# A Helical Minibinder Against an ECF Sigma-24 Factor

The target was an ECF subfamily RNA polymerase sigma-24 factor from Chloroflexota.

Target sequence: MRSRQHGESRMFETPPEDVRLIERLLRRDQTALAELYDRYSNQVYGLTVYILRDAALAEEATQDTFMKLWNSAANWDMSRARLGTWLLTLARYSAIDRLRREKRQTPAVALDIETMVALIDQANIHDADAALVQSLIAQLPPDQIQALEMAFFQGMSHSEIAAQLDEPLGTIKSRIRSGLQTLRGLWLRAVQEQNR

Starting binder: MSEEEAERRFEEFEEEMERLAERFRRGMRATLKFFERALEEVEKESEDEDDEEVEEKKRKIEEIGERVKERIRKRFERKALKLILDYLSA

Structure prediction before any mutation:
Amino acid sequence: MRSRQHGESRMFETPPEDVRLIERLLRRDQTALAELYDRYSNQVYGLTVYILRDAALAEEATQDTFMKLWNSAANWDMSRARLGTWLLTLARYSAIDRLRREKRQTPAVALDIETMVALIDQANIHDADAALVQSLIAQLPPDQIQALEMAFFQGMSHSEIAAQLDEPLGTIKSRIRSGLQTLRGLWLRAVQEQNR
Amino acid sequence: MSEEEAERRFEEFEEEMERLAERFRRGMRATLKFFERALEEVEKESEDEDDEEVEEKKRKIEEIGERVKERIRKRFERKALKLILDYLSA
Repeated sequence: MRSRQHGESRMFETPPEDVRLIERLLRRDQTALAELYDRYSNQVYGLTVYILRDAALAEEATQDTFMKLWNSAANWDMSRARLGTWLLTLARYSAIDRLRREKRQTPAVALDIETMVALIDQANIHDADAALVQSLIAQLPPDQIQALEMAFFQGMSHSEIAAQLDEPLGTIKSRIRSGLQTLRGLWLRAVQEQNR
Repeated sequence: MSEEEAERRFEEFEEEMERLAERFRRGMRATLKFFERALEEVEKESEDEDDEEVEEKKRKIEEIGERVKERIRKRFERKALKLILDYLSA
């Protein structure tokens, strides 16, 4: 028997796991929706944040996308597109709907995985710089380390930090300010020592 | 640089970081609401199902929810570090 490389379902062969997830979704299985969210939400978010230029709106458009999936899963035609490709189409519509509600101009957007990945990667920082910042933060007094980590890596507001630590808001703001001033001095010295 | 200019730079940084954190918290709340709704739907169906089966469904949704929350937190962390590095380097 001759071996063929995906001849009949070539460009649109969908992973068997995605087919099972959609079948479960059509039976109204909430765990299937959560699993699809887990699998695809990074890609959906990447497109929506590119279009919307706003992280909060992009998370909301990501939610909209998966609600469209929940309500319209029967419309996916696996002979025409992989599930991920179809989800990105829904994501574009969700993002454009949000732009129209905000009365913003729709940017010209080519759906191109390579372009979307490049845009996401440009927002990333180098691992070496991240490691250096973390090592310098570790040199601060413990209460400043704590405040900086809560604000900058856990995303807590100054008032939430104050409430959680049972301390005045002004004290939290002062720790963060003092910590950042010290960190800047340490950073500038570290960069000079590494610079040739 | 003057003390006034350094103070202005710090205040601008604080404002931008707070906007970033607010965007993160809003997105996190939306994600929590998504998974809370999923859990509520499983609980509604539980009145006719085996308790063990319901608890396994809930456990799966909670596990996935925690992974998704961690990914959102990492996105925020990377953006926060970028903002810090820009401030430190200026």

Every structure and binding outcome here was predicted from a model of the interface, not measured.

## Polar edges and the end of helix 2

In round 1, with R25T/R67A in place, the target was predicted to be engaged less well than by the starting design, the first parent. Binder R25, on helix 1, had hydrogen-bonded to the backbone of target G155 and rested against S157. Binder R67, on helix 2, had formed a salt bridge with target D38. The variant yielded no reliable pose, and the two losses could not be weighed separately.

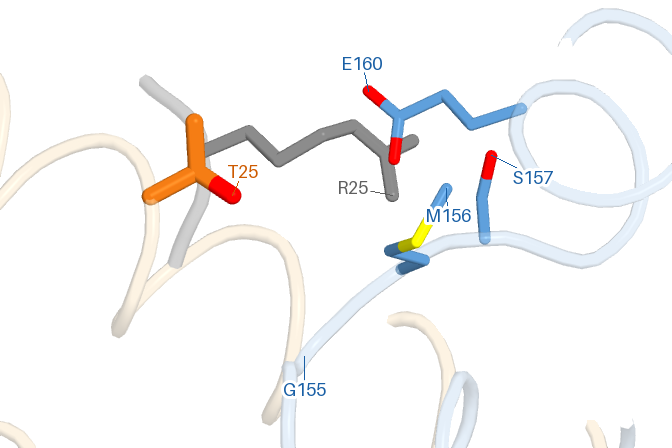
R25T near target G155, S157 and E160, with the old side chain gray, the new one orange and target residues blue. Each close-up shows one of several predicted models, with close polar atoms joined by dashes; a bond that most other predictions lack is treated as absent in the text.

In round 2, the A80K/L88Y variant was expected to bind worse. On helix 2, A80 had grazed target F152, while binder L88 had nestled against target L183, R184 and W187. Either larger side chain may have crowded this surface, but the placement was too uncertain to tell.

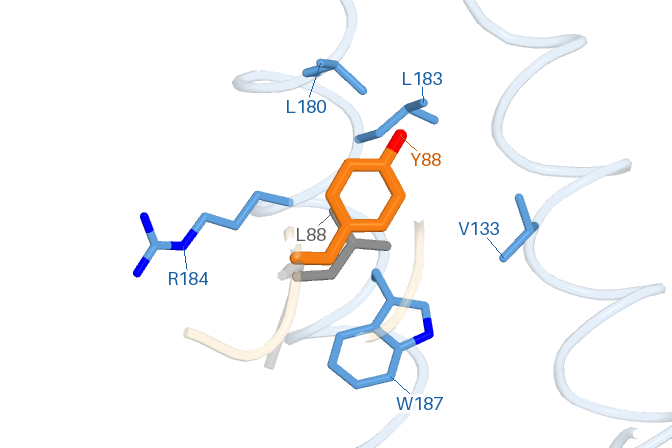
L88Y beside target L183, R184 and W187.

In round 3, the modelled E18D/R78H complex was about as tight as the parent's. On helix 1, position 18 shifted its faint contact from target S157 to H158. On helix 2, position 78 traded a hydrogen bond with target N124 for packing against I125. As with any tie or loss, the parent was retained.

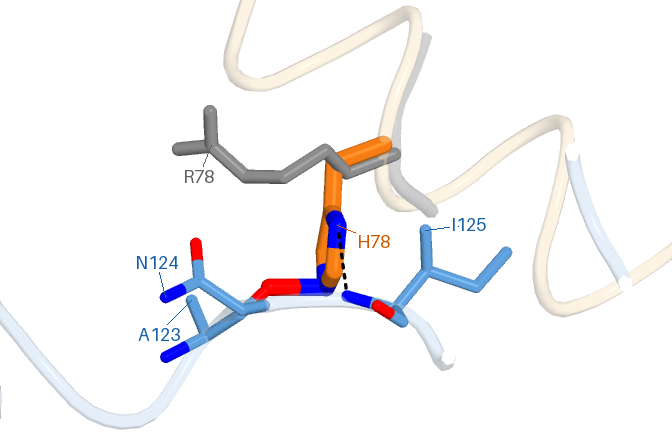
R78H beside target N124 and I125.

## Nonpolar contacts and their borders

In round 4, F35V looked like a worse binder in the prediction. The ring of F35, on helix 1, had lain against target A34 and Y37. Valine was probably too short to fill that space, and no dependable binding arrangement emerged.

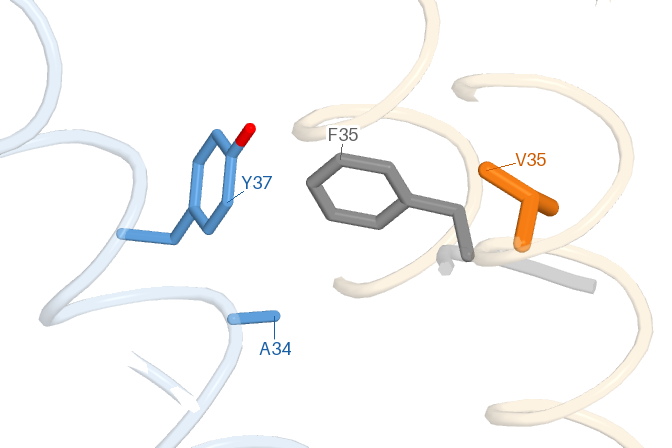
F35V laid onto the parent's pose, beside target A34 and Y37.

With E14R, in round 5, the binder's computed hold was essentially unchanged. E14, on helix 1, had only brushed target H158 and R177, and the arginine settled against H158. Tolerance of a reversed charge suggested a peripheral position.

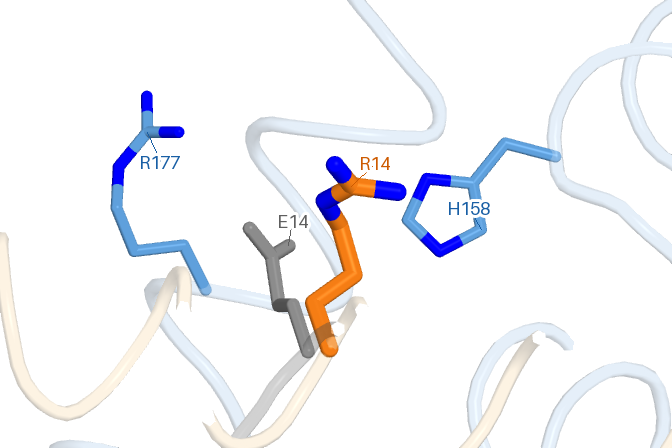
E14R near target H158 and R177.

Round 6, L81I, looked like a wash for predicted binding. This helix 2 side chain kept target F153 but exchanged V133 for I125 and A130. The patch apparently accepted a nonpolar group of the same size with different branching.

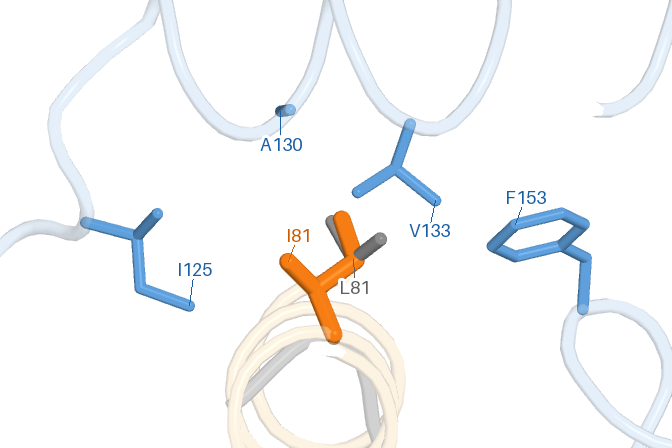
L81I among target I125, A130, V133 and F153.

In round 7, with K33R/I64V in place, the modelled target was engaged about as well as before. On helix 1, R33 skimmed target Q63, where lysine had lacked a steady partner. On helix 2, the smaller V64 kept target A34 but released E35 and D38, suggesting that its packing against those acids mattered little.

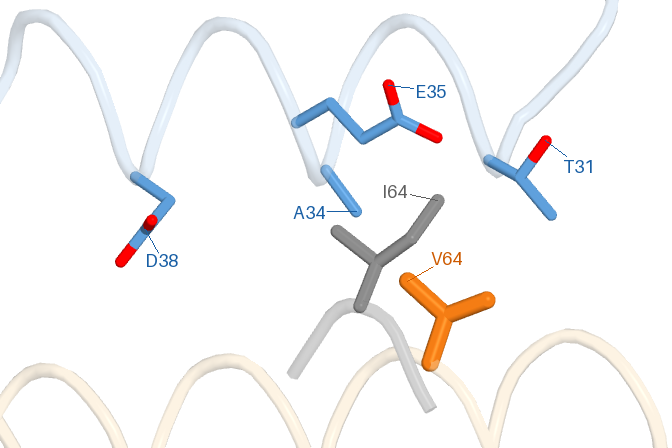
I64V near target A34, E35 and D38.

In round 8, the F13Y variant was predicted to bind worse. F13, on helix 1, had pressed against target F152 and L180. A hydroxyl may have been costly to bury or hard to fit among these oily neighbours, though the variant could not be placed with confidence.

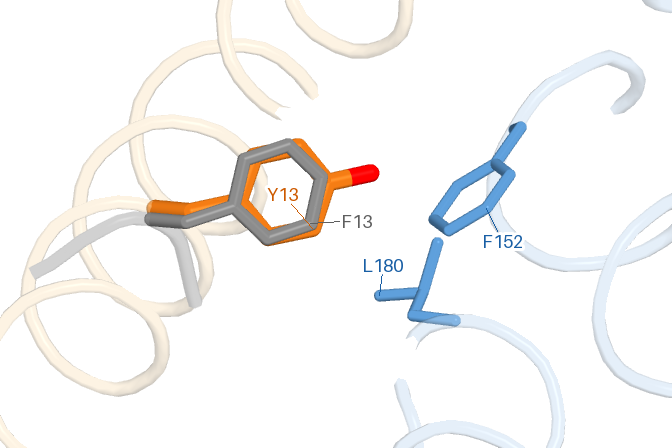
F13Y beside target F152 and L180.

In round 9, the R25K/L81V complex was computed to be about as tight as the parent's. Binder position 25 gave up target G155 and S157 for a salt bridge with E160, a plausible compensation. Binder V81 still reached target V133 and F153, and added D129 and A130. The starting design remained the parent.

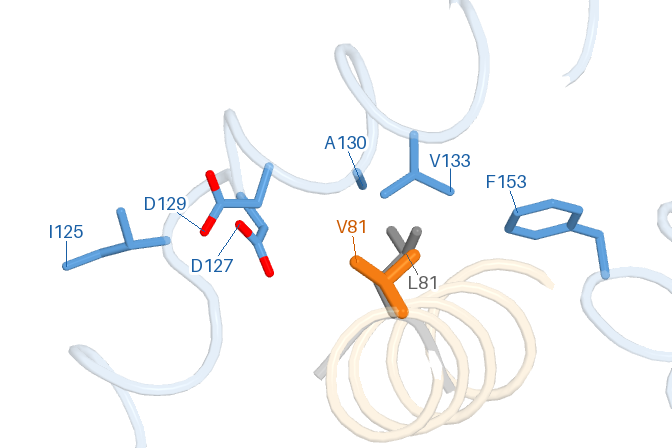
L81V among target D129, A130, V133 and F153.

## Around target Q30, F153 and W187

In round 10, E41I/L85A looked like a better binder in the model and became the parent. On helix 1, I41 kept the contact with target Q30 while shedding a charge. On helix 2, A85 retained target D129 and W187 but left I125. Binder R73 gained a hydrogen bond to the backbone of target F153, and binder E77 gained one to target Q134. The small alanine may have let the helix settle better, but neither swap was tested alone.

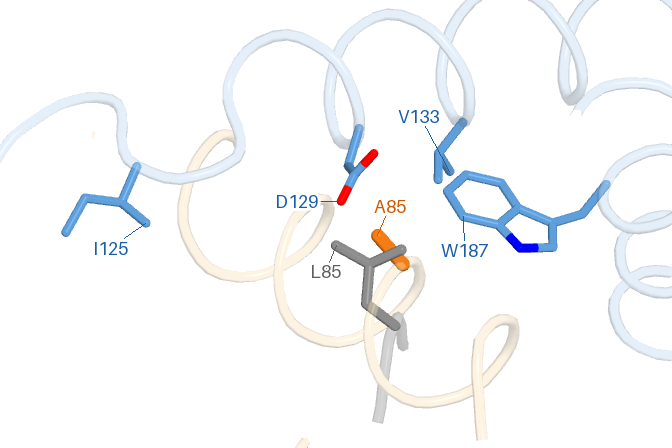
L85A near target I125, D129 and W187.

With R73Q, in round 11, the predicted hold loosened. The glutamine, on helix 2, preserved the backbone hydrogen bond to target F153, so the local contact did not explain the result. Elsewhere, binder E77 lost target Q134 and binder F34 lost target F66, although other contacts formed.

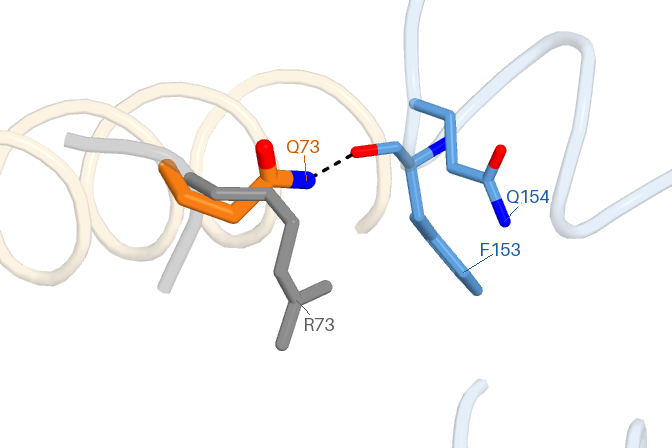
R73Q beside target F153 and Q154.

Round 12, L81V/I84T, looked like a large step backward in predicted binding, with no trustworthy pose. On helix 2, L81 had touched target A130, V133, Q134 and F153, and binder I84 had covered target V133 and F152. Because valine had been tolerated in round 9, suspicion fell on placing polar threonine against a nonpolar patch. That earlier round, however, had a different parent and companion swap.

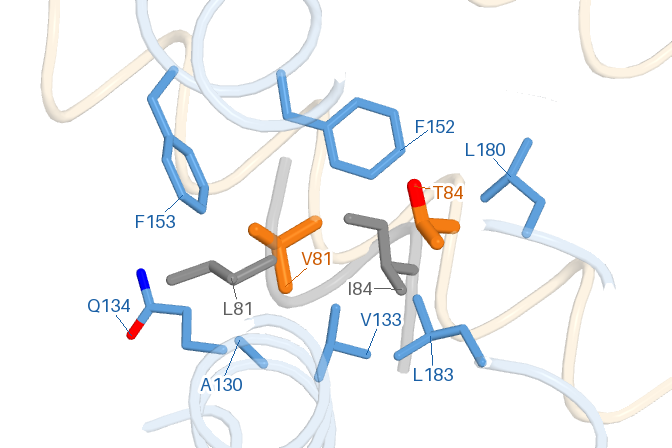
L81V/I84T near target V133, F152 and F153.

## Along helix 1

In round 13, with F10Y in place, the target was predicted to be engaged better, and the swap was carried forward. The ring still lay against target R177 and L180, while distant binder K60 gained target T31. These contacts did not clearly explain the gain. Possibly a hydroxyl suited this site beside an arginine better than the oilier surroundings of binder F13.

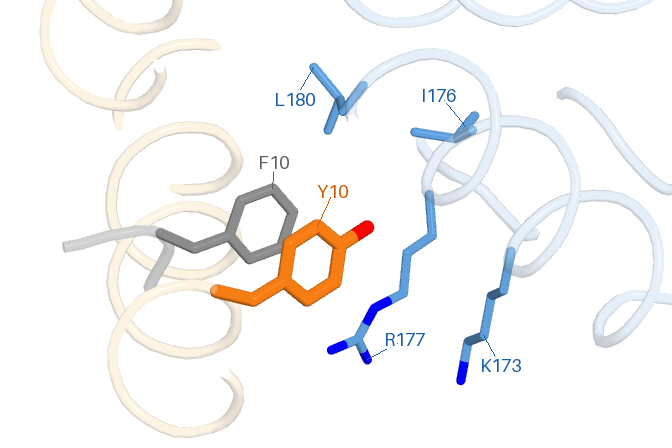
F10Y beside target R177 and L180.

In round 14, the R37M variant was expected to bind about equally and was not kept. Binder R37 had leaned on target M67, whereas methionine found no lasting partner. That contact seemed dispensable.

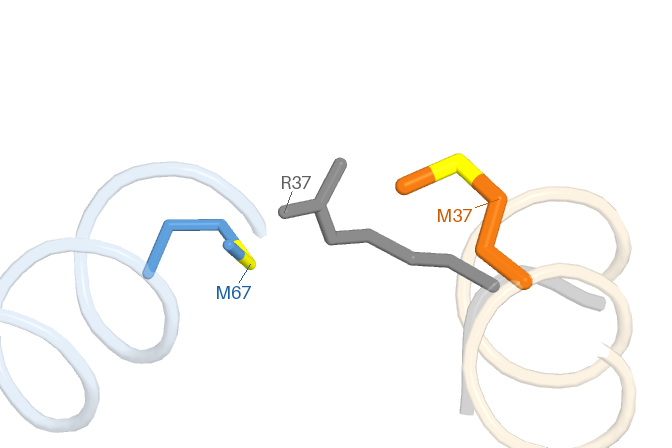
R37M near target M67.

In round 15, the modelled E18M complex was less tight than the parent's. Neither side chain made steady contact with the target, so the effect was presumably indirect. Binder R73 lost its hydrogen bond to target F153, and binder I61 parted from target Q30.

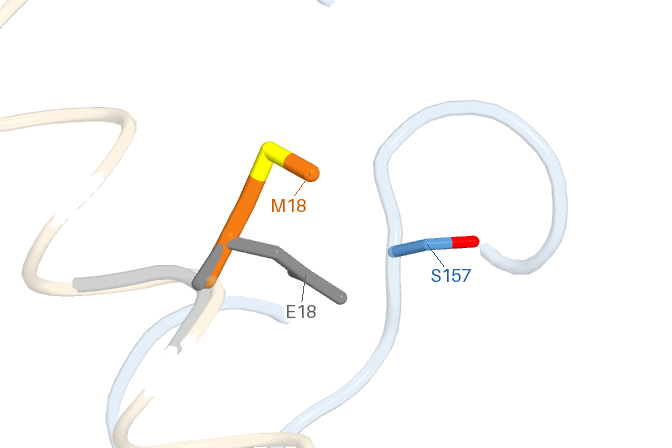
E18M near target S157.

## Across the target's N-terminal and C-terminal regions

In round 16, I61V/L81M looked like a far worse binder in the prediction. Both swaps lay on helix 2. I61 had rested on target Q30 and T31, but valine scarcely reached T31. Binder M81 left target Q134 and extended to I137 and F152, while the bond from binder R73 to target F153 again disappeared. Lost packing at one site, crowding at the other, or both could have been responsible.

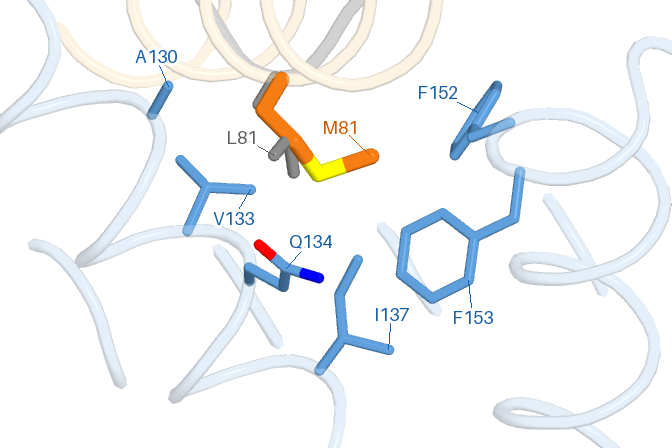
L81M among target V133, I137, F152 and F153.

With R26H/S89K, in round 17, the computed hold tightened greatly, and both swaps were kept. On helix 1, H26 retained target A56, added A55 and hydrogen-bonded to E59. Nearby, binder R23 and G27 gained backbone hydrogen bonds to target Y45. On helix 2, serine had only grazed target W187, whereas the longer lysine lay against it and formed a salt bridge with target D129. Each swap thus combined packing with a polar bond, and neither could be credited alone.

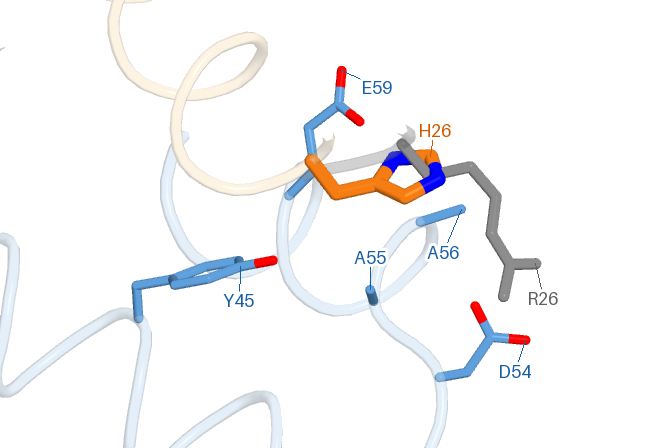
R26H near target Y45, A55, A56 and E59.

## The interface as a whole

The best design carried F10Y/R26H/E41I/L85A/S89K. It was predicted to bind far better than the starting design, with a confidently modelled interface.

Final binder: MSEEEAERRYEEFEEEMERLAERFRHGMRATLKFFERALEIVEKESEDEDDEEVEEKKRKIEEIGERVKERIRKRFERKALKLIADYLKA

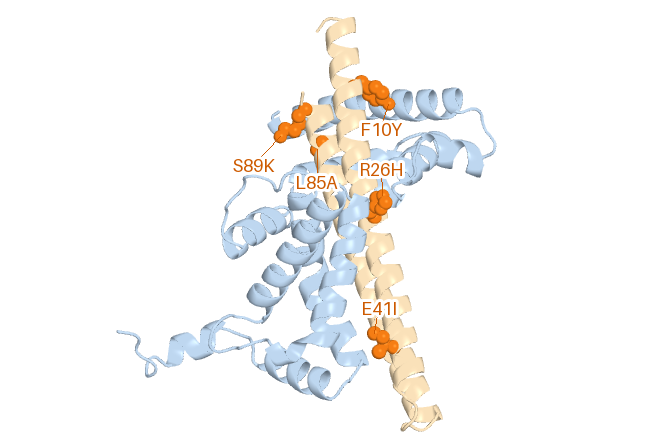
The final complex, with the target pale blue, the binder pale orange and the side chains changed from the start as orange spheres.

The predictions favored nonpolar coverage of two regions. In one, binder F34, F35 and I61 lay along the target surface from Q30 to Y37. In the other, binder F13, L81, I84 and L88 covered the surface formed by target V133, F152, F153, L180 and W187. Phenylalanine was preferred to tyrosine at binder position 13 and to valine at 35, while tyrosine was preferred at 10. Position 81 accepted isoleucine or valine in the starting background.

Around these patches, the predictions favored arginine at binder position 73, I41 together with a small A85, and H26 together with K89, which reached the target acids E59 and D129.

They disfavored methionine at binder position 18, as well as the pairs that removed arginines at 25 and 67, enlarged 80 and 88, combined V81 with a polar T84, or combined a shorter V61 with M81. The same added hydroxyl helped at one aromatic site and hurt at another, so the favored side chain depended on the target surface that it faced.